# Editing a nanobody against a Hyphomonas DUF3617 protein

The target is a DUF3617 domain-containing protein from Hyphomonas, and the sequence used may represent a single domain of it. The site combines strands rich in methionine and other hydrophobic residues with loops bearing several acidic side chains.

Target sequence: MRRLVIGALCIVLTGHASGQEAITVNKGSWETTLSMVPELTMFGVRQDIDPEFEFTTECWASEEDTRLDVDTIGIDNCDVLDSRGSDNHLSFDLSCTMDDIELVGDALIVVAPDRNSLQGSMIIEGEAESVSIRMIGLFSGHKTGACTG

Starting nanobody: QVQLVESGGGLVQPGGSLRLSCAASGFTPGIKVMAWFRQAPGKEREGVSWLNIDSGSTTYVDSVKDRFTISRHNANNTVYLQMNMLKPEDTAIYYCAALNFNPGSSDWSFRYYWGQGTQVTVSS

In silico complex, binder last:
Amino acid sequence: MRRLVIGALCIVLTGHASGQEAITVNKGSWETTLSMVPELTMFGVRQDIDPEFEFTTECWASEEDTRLDVDTIGIDNCDVLDSRGSDNHLSFDLSCTMDDIELVGDALIVVAPDRNSLQGSMIIEGEAESVSIRMIGLFSGHKTGACTG
Amino acid sequence: QVQLVESGGGLVQPGGSLRLSCAASGFTPGIKVMAWFRQAPGKEREGVSWLNIDSGSTTYVDSVKDRFTISRHNANNTVYLQMNMLKPEDTAIYYCAALNFNPGSSDWSFRYYWGQGTQVTVSS
């Protein structure tokens, strides 16, 4: 039952709610940007660690490609603790393991009314060996047209 | 596979100087920080100095500012701690450390690698 243990607490409360919390977007070609911004602090002194940025172009052509819910959200080394939302936003708690440190926090994804763009954010925090870390993830995506080919 | 070996410790009088060396091998691209920690008898291990590998920026705990200097020799992956104006409270085992830290979403990692330590004793 290792996947049912999230950080310091095992939570199985959201099984019935997962069927209602999904957001959808329109099919097409999408450009997405993910930035991961670390805040690393040692003895009250912030260390400058460069953010990581990823830019991707994808074709979201199927209903599976265009639906986001707790079952389809994949963040490696993280477990989704809970979820809540509607047809235009989804929020959830996160418990993540990053080698020797555990990070906990939450995330939010919001879809524009026309379903041609979305934005998301997450904040997770933890402490180990006299270092505190706060990871801020920022995700955005927008449809650029029909998929080619 | 990261391996760190400290040297240069020893016995020195108050006001004296020592230079510690840390020979590093097996580096990966994820190593972002080289550091010196120390552990005095009966105390928890504490950070002393940090060197950001990419920017070259350095940070020091207040108690060693203006007395200790961390530096790196690029050609042989050696990190130094020049310790001047040593005081009895600087007596400790000094550890070289390397922090592997990848904030990228696909390969997150946060892991310290440690040397075995070198003793510094300021005579008292």

All structures and outcomes here were predicted by computation, and none was measured in the laboratory. Numbering is sequential along each chain, not by an antibody scheme. Edited residues belong to the nanobody, and the residues they touch belong to the target. Each trial was compared with the current lead, initially the starting nanobody.

## Trial 1: Phe110 to Tyr, Tyr112 to His

In CDR3, Phe110 rested on target Met98, Ile101 and Val131, while Tyr112 lay against Glu129. Replacing them with Tyr and His was predicted to weaken binding. Tyr110 kept the backbone hydrogen bonds to Asp99 and Asp100 but left Met98, and His112 only grazed the target. Either loss of packing could have been responsible.

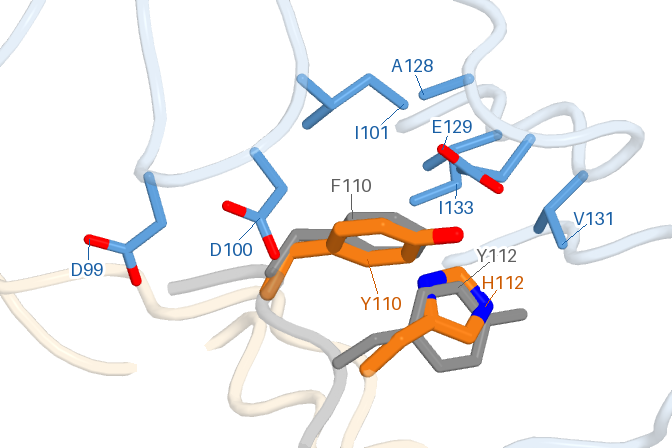
Phe110 to Tyr and Tyr112 to His near target Asp99, Ile101 and Glu129, with old side chains gray, new ones orange and target residues blue. These views use one predicted model apiece and draw its polar contacts as dashes; only those that persist from model to model count as bonds in the text.

## Trial 2: Phe101 to Leu, Phe110 to Lys

Phe101, also in CDR3, sat among target Pro38, Ile49, Met98, Ile133 and Met135, sharing Met98 with Phe110. With Leu101 and Lys110, predicted binding was far weaker, and no reliable complex emerged. Removing both rings and bringing a charge to a greasy surface probably undermined the interface.

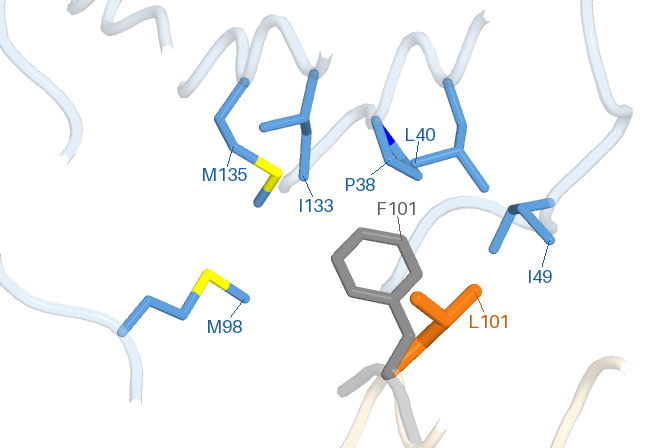
Phe101 to Leu, overlaid on the earlier pose, beside target Pro38, Ile49 and Met98.

## Trial 3: Pro103 to Ala, Phe110 to Tyr

Pro103 in CDR3 touched target Pro38, Glu52 and Met135, and Phe110 held its hydrophobic patch. The Ala103 and Tyr110 variant was predicted to bind more tightly and became the current lead.

The pose shifted. Ala103 retained only Met135, but Tyr110 added packing against Met42 and Ile133, among others, and hydrogen-bonded to Asp100. Nanobody Lys32 gained a salt bridge with target Glu52, while nanobody Arg45 lost one with target Glu129. Since Tyr110 also appeared in trial 1, its value seemed to depend on its neighbors; removing the rigid proline may have let the loop settle differently.

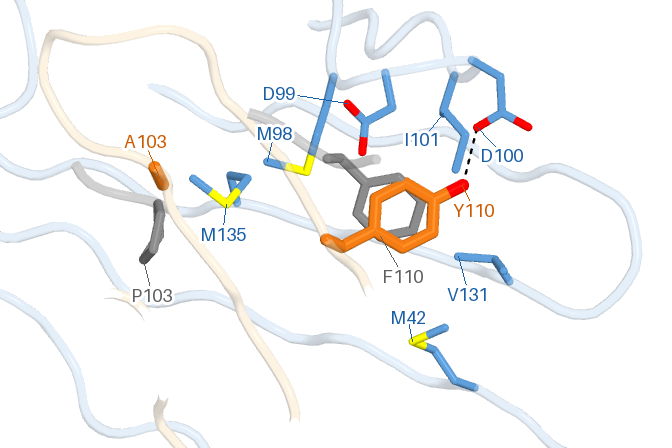
Pro103 to Ala and Phe110 to Tyr near target Met98, Asp100 and Met135.

## Trial 4: Asn52 to Leu, Ser105 to Ala

Asn52 in CDR2 hydrogen-bonded to target Asp50 and the backbone of Asp48, whereas Ser105 in CDR3 made little contact. Switching to Leu and Ala was predicted to weaken binding greatly. The nanobody moved, and both new residues merely brushed the target. Leucine's side chain cannot form hydrogen bonds, a likely cost beside this acidic loop.

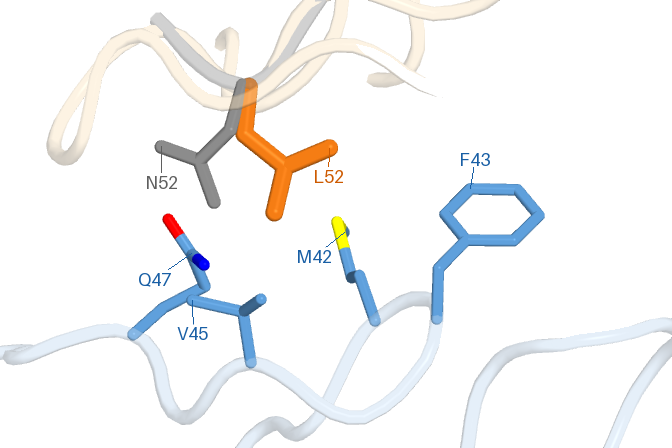
Asn52 to Leu near target Val45 and Gln47, with the old binder overlaid on the new pose.

## Trial 5: Val33 to Ile, Ser105 to Ala

Val33 in CDR1 lightly touched target Asp48, and Ser105 skimmed Ala8 and Asp76. The design with Ile33 and Ala105 underperformed in silico. Ile33 reached Met42 and Ala105 met Glu54, but the pose shifted, separating nanobody Lys32 from target Glu52 and nanobody Phe37 from target Phe43. Those losses may have outweighed the gains.

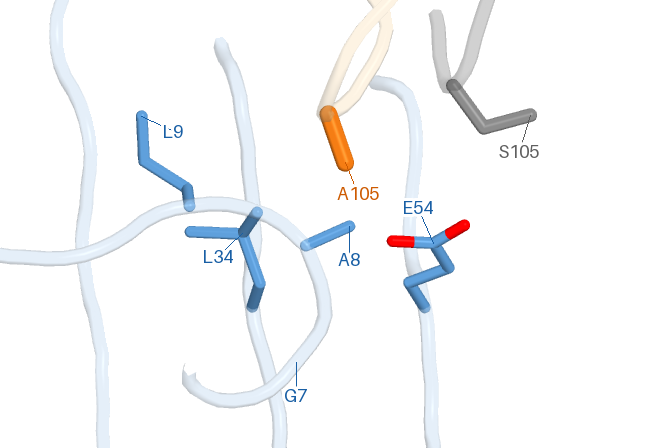
Ser105 to Ala near target Leu34 and Glu54, with the old binder overlaid on the new pose.

## Trial 6: Asp54 to Ser, Leu99 to Met

Asp54 in CDR2 sat near the like-charged target Asp50, and Leu99 in CDR3 contacted Leu40, Gln47 and Ile49. With Ser54 and Met99, the nanobody was predicted to bind worse. Ser54 replaced the repulsion with a hydrogen bond, and Met99 traded Gln47 for Met42. These reasonable-looking contacts did not explain the result, although nanobody Tyr112 lost a hydrogen bond to target Gln47.

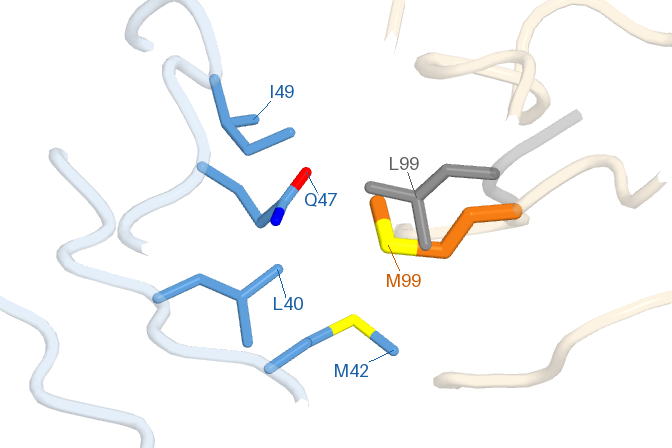
Leu99 to Met among target Leu40, Met42, Gln47 and Ile49.

## Trial 7: Trp108 to Phe, Tyr110 to Ile

Trp108 in CDR3 covered a patch including target Cys78, Cys96, Met98 and Ile124, while Tyr110 extended from Met98 to Val131 and Ile133. Predicted binding was weaker with Phe108 and Ile110. Phe108 touched only Asn77, Thr97 and Met98, and Ile110 lost Ile101, Val131, Ile133 and the hydrogen bond to Asp100. Reduced hydrophobic coverage was a plausible cause.

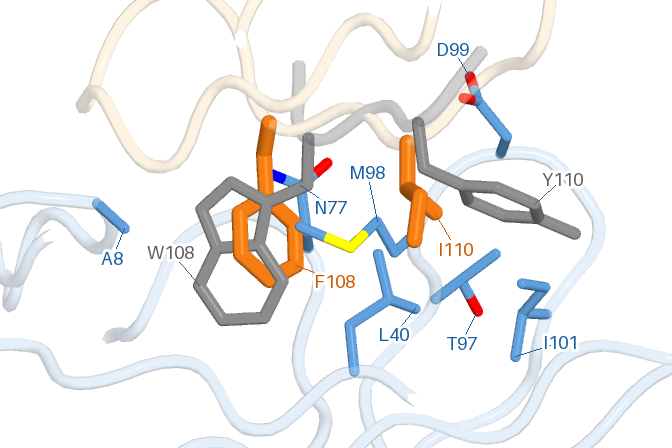
Trp108 to Phe and Tyr110 to Ile near target Asn77, Met98 and Ile101.

## Trial 8: Asn52 to His, Leu99 to Tyr, Ser105 to Thr

Asn52 bonded to target Asp48 and Asp50, Leu99 lay by Leu40 and Ile49, and Ser105 was nearly free. The combination of His52, Tyr99 and Thr105 was predicted to bind much more weakly.

In a shifted pose, His52 moved to Val45 and Gln47, Tyr99 moved to Met42 and Phe43, and Thr105 made new contacts around Met36 and Glu52. Nanobody Tyr110 lost its hydrogen bond to target Asp100. The new contacts apparently could not make up for those displaced.

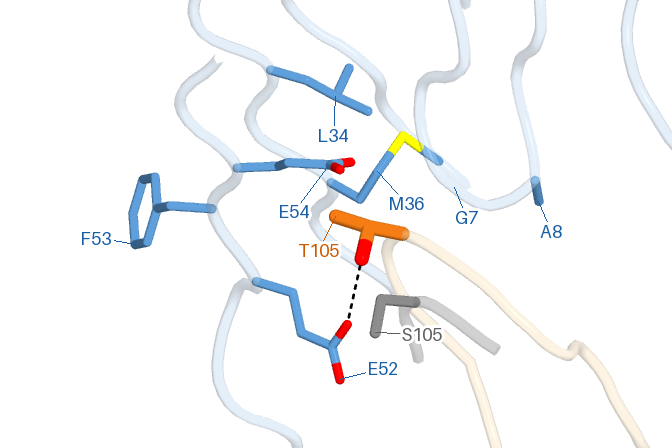
Ser105 to Thr near target Met36, Glu52 and Glu54, with the old binder overlaid on the new pose.

## Trial 9: Trp108 to Val, Tyr112 to Asn

Trp108 covered the patch around target Met98, and Tyr112 lay against Met42 and Phe43 while hydrogen-bonding to Gln47. Changing them to Val and Asn was predicted to weaken binding sharply. No dependable pose was found, perhaps because both replacements were too short to reach the hydrophobic surfaces.

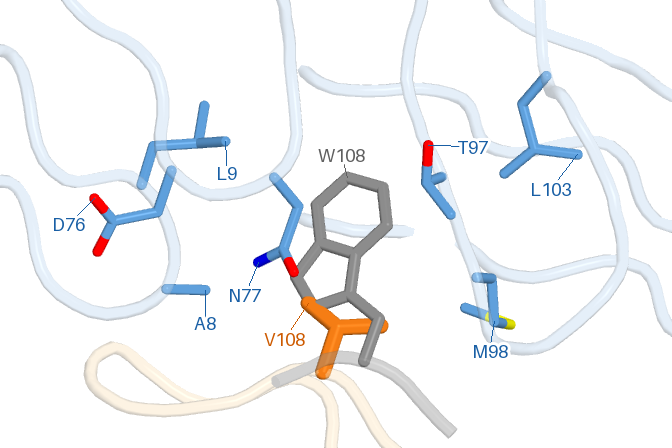
Trp108 to Val, overlaid on the earlier pose, near target Asn77, Met98 and Leu103.

## Trial 10: Gly104 to Arg, Tyr112 to Leu

Gly104 in CDR3 hardly touched target Ala8 and Asn77, while Tyr112 engaged Met42, Phe43 and Gln47. The Arg104 and Leu112 variant outperformed in silico and became the current lead.

Arg104 lay along Glu52 and Glu54, forming a salt bridge with Glu52 and a hydrogen bond to the Phe53 backbone, while nanobody Lys32 lost its own bridge to target Glu52. Leu112 moved to Glu129, and nanobody Val33 and Phe37 gained contact with target Met42. Either filling the space by the acidic strand or repacking around Met42 could have helped.

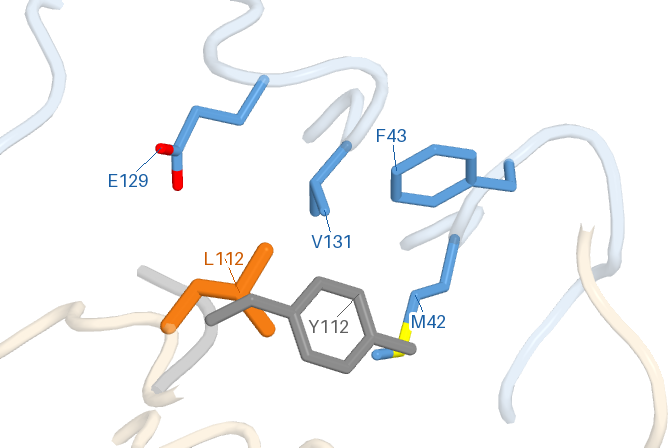
Tyr112 to Leu near target Met42, Phe43 and Glu129, with the old binder overlaid on the new pose.

## Trial 11: Phe101 to Leu, Ser105 to Asn, Arg111 to Met

Phe101 filled the hydrophobic patch between target Pro38 and Ile133, Ser105 now hydrogen-bonded to Glu54, and Arg111 in CDR3 formed a salt bridge with Asp100. With Leu101, Asn105 and Met111, the design was predicted to bind more weakly. Leu101 kept only Pro38 and Met98, Asn105 touched Glu54 without hydrogen bonding, and Met111 had no lasting contact. Each edit gave something up, so all may have contributed.

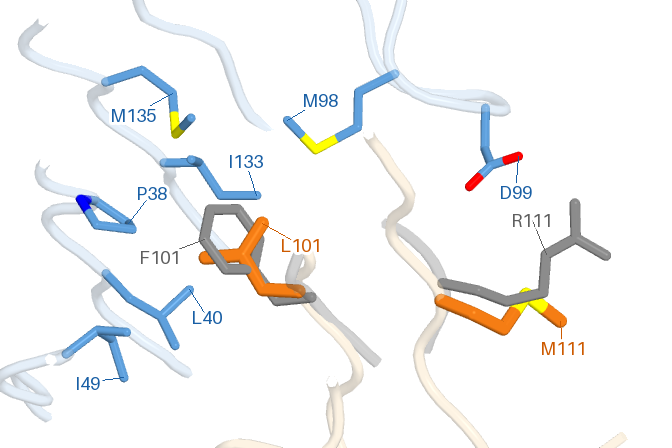
Phe101 to Leu and Arg111 to Met near target Pro38, Met98 and Asp99.

## Trial 12: Lys32 to Trp, Ser105 to Ala, Tyr110 to His

Lys32 in CDR1 leaned on target Ile49, Ser105 bonded to Glu54, and Tyr110 covered Met98, Ile101, Val131 and Ile133. Introducing Trp32, Ala105 and His110 made predicted binding far weaker, with no trustworthy pose to inspect. The smaller, more polar histidine may have suited that patch poorly, or the bulky tryptophan may have crowded the interface.

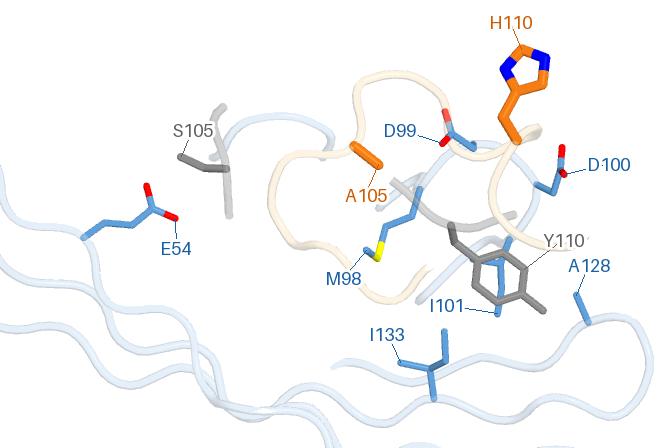
Tyr110 to His and Ser105 to Ala, overlaid on the earlier pose, near target Glu54, Met98 and Ile101.

## Trial 13: Arg104 to Asn, Ser105 to Pro

Arg104 paired with target Glu52, and Ser105 hydrogen-bonded to Glu54. Replacing them with Asn and Pro left predicted binding about the same, and the current lead was retained. Asn104 still touched Glu52, without a salt bridge, and Pro105 settled on Leu34 and Met36. Hydrophobic packing may have offset the lost polar bonds, suggesting that a positive charge at position 104 was not essential.

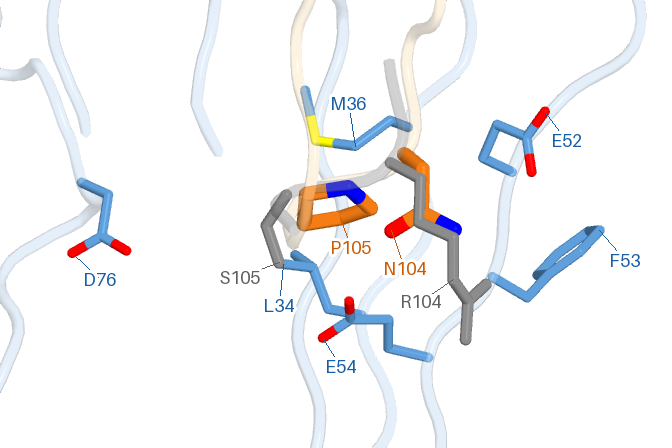
Arg104 to Asn and Ser105 to Pro near target Leu34, Met36, Glu52 and Glu54.

## Trial 14: Val33 to Leu, Thr59 to Val, Tyr110 to Leu

Val33 contacted target Met42 and Gln47, Thr59 in CDR2 touched Val45, and Tyr110 spanned Asp100 and the adjacent hydrophobic patch. The variant with Leu33, Val59 and Leu110 was predicted to bind much worse.

Leu33 exchanged Met42 for Ile49, Val59 nearly left Val45, and Leu110 kept the hydrophobic contacts but lost Asp100. Nanobody Phe101, Ala103 and Arg104 also lost packing, suggesting a loosening across CDR3 that could not be assigned to one edit.

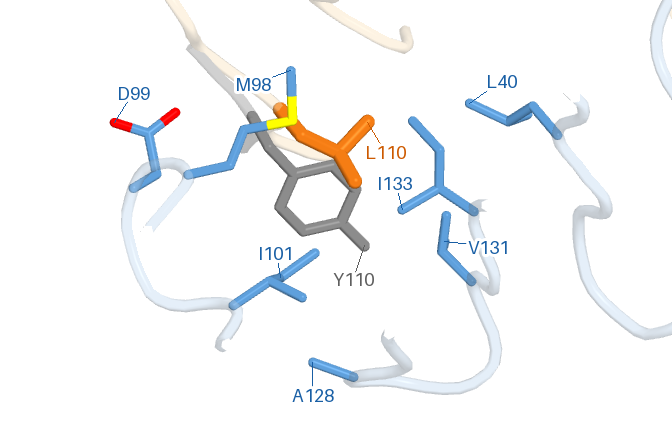
Tyr110 to Leu among target Met98, Ile101, Val131 and Ile133.

## Trial 15: Ser105 to Ala, Trp108 to Met, Ser109 to Arg

Ser105 bonded to target Glu54, Trp108 contacted Asn77, Met98, Ile124 and Met135, and Ser109 in CDR3 grazed Met98 and Asp99. Together, Ala105, Met108 and Arg109 were predicted to strengthen binding, and this design became the current lead.

Ala105 met Met36 and kept the backbone bond to Glu54, Met108 rested on Cys96 and Met98, and Arg109 remained peripheral. Nanobody Ala103 regained target Pro38 and Glu52, and nanobody Ser106 gained a backbone hydrogen bond to target Glu54. Flexible methionine may have let the loop seat better, and arginine may have complemented the acidic surroundings. Ala105 had also appeared in designs that underperformed in silico, so it offered no guarantee.

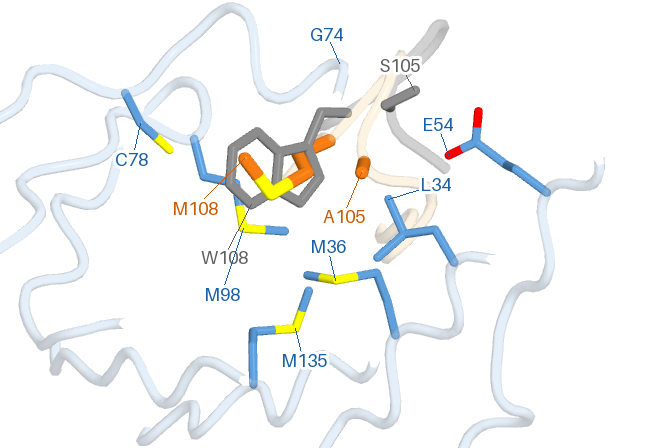
Trp108 to Met and Ser105 to Ala near target Met36, Glu54 and Met98.

## Trial 16: Phe101 to Tyr, Tyr110 to Arg

Phe101 lay among target Pro38, Leu40, Ile49, Met98 and Ile133, and Tyr110 covered the neighboring patch. With Tyr101 and Arg110, predicted binding was much weaker, and no credible complex was obtained. Burying a hydroxyl and a charge against these nonpolar residues was probably costly.

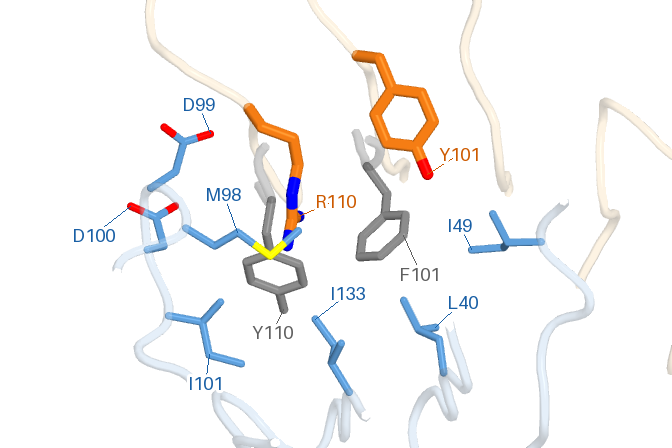
Phe101 to Tyr and Tyr110 to Arg, overlaid on the earlier pose, near target Leu40, Met98 and Ile133.

## The resulting design

The best design came from trial 15 and carried Ala103, Arg104, Ala105, Met108, Arg109, Tyr110 and Leu112. It was predicted to bind far more tightly than the starting nanobody, with a confidently modelled interface.

Final nanobody: QVQLVESGGGLVQPGGSLRLSCAASGFTPGIKVMAWFRQAPGKEREGVSWLNIDSGSTTYVDSVKDRFTISRHNANNTVYLQMNMLKPEDTAIYYCAALNFNARASDMRYRLYWGQGTQVTVSS

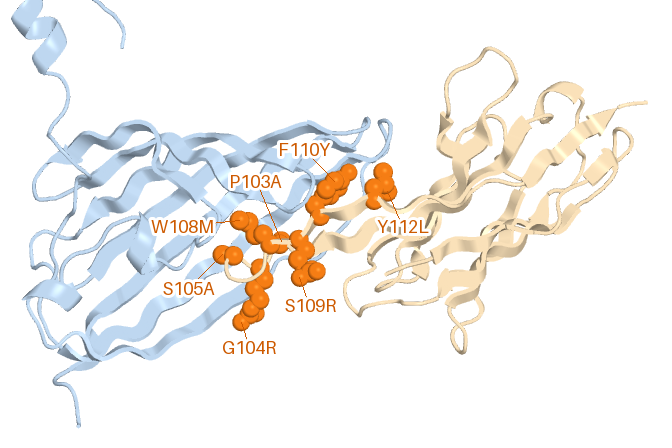
The whole final complex, with the target pale blue, the binder pale orange and side chains that differ from the start as orange spheres.

## What this target wants from a binder

The predictions favor aromatic side chains at nanobody positions 101 and 110, against the hydrophobic surface around target Met98 and Ile133. Phe suited 101, and Tyr suited 110, where backbone hydrogen bonds also held target Asp99 and Asp100. Nanobody Val33, Phe37, Trp50 and Leu99 added packing around target Met42.

At the acidic edges, the predictions favor Asn52 bonding to the target Asp48 backbone and Arg111 pairing with target Asp100. Nanobody residues 103 to 106 should lie close to target Glu52 and Glu54; small side chains at 103 and 105 with Arg104 did this, though Asn104 with Pro105 was tolerated. Position 108 accepted a long, flexible hydrophobic residue, and 112 accepted leucine.

The predictions argue against aliphatic, charged or more polar replacements for Phe101 and Tyr110, against replacing Asn52, and against enlarging Val33 or Leu99. Because every trial combined edits, these preferences are inferences about combinations, and the same edit could fare differently with different neighbors.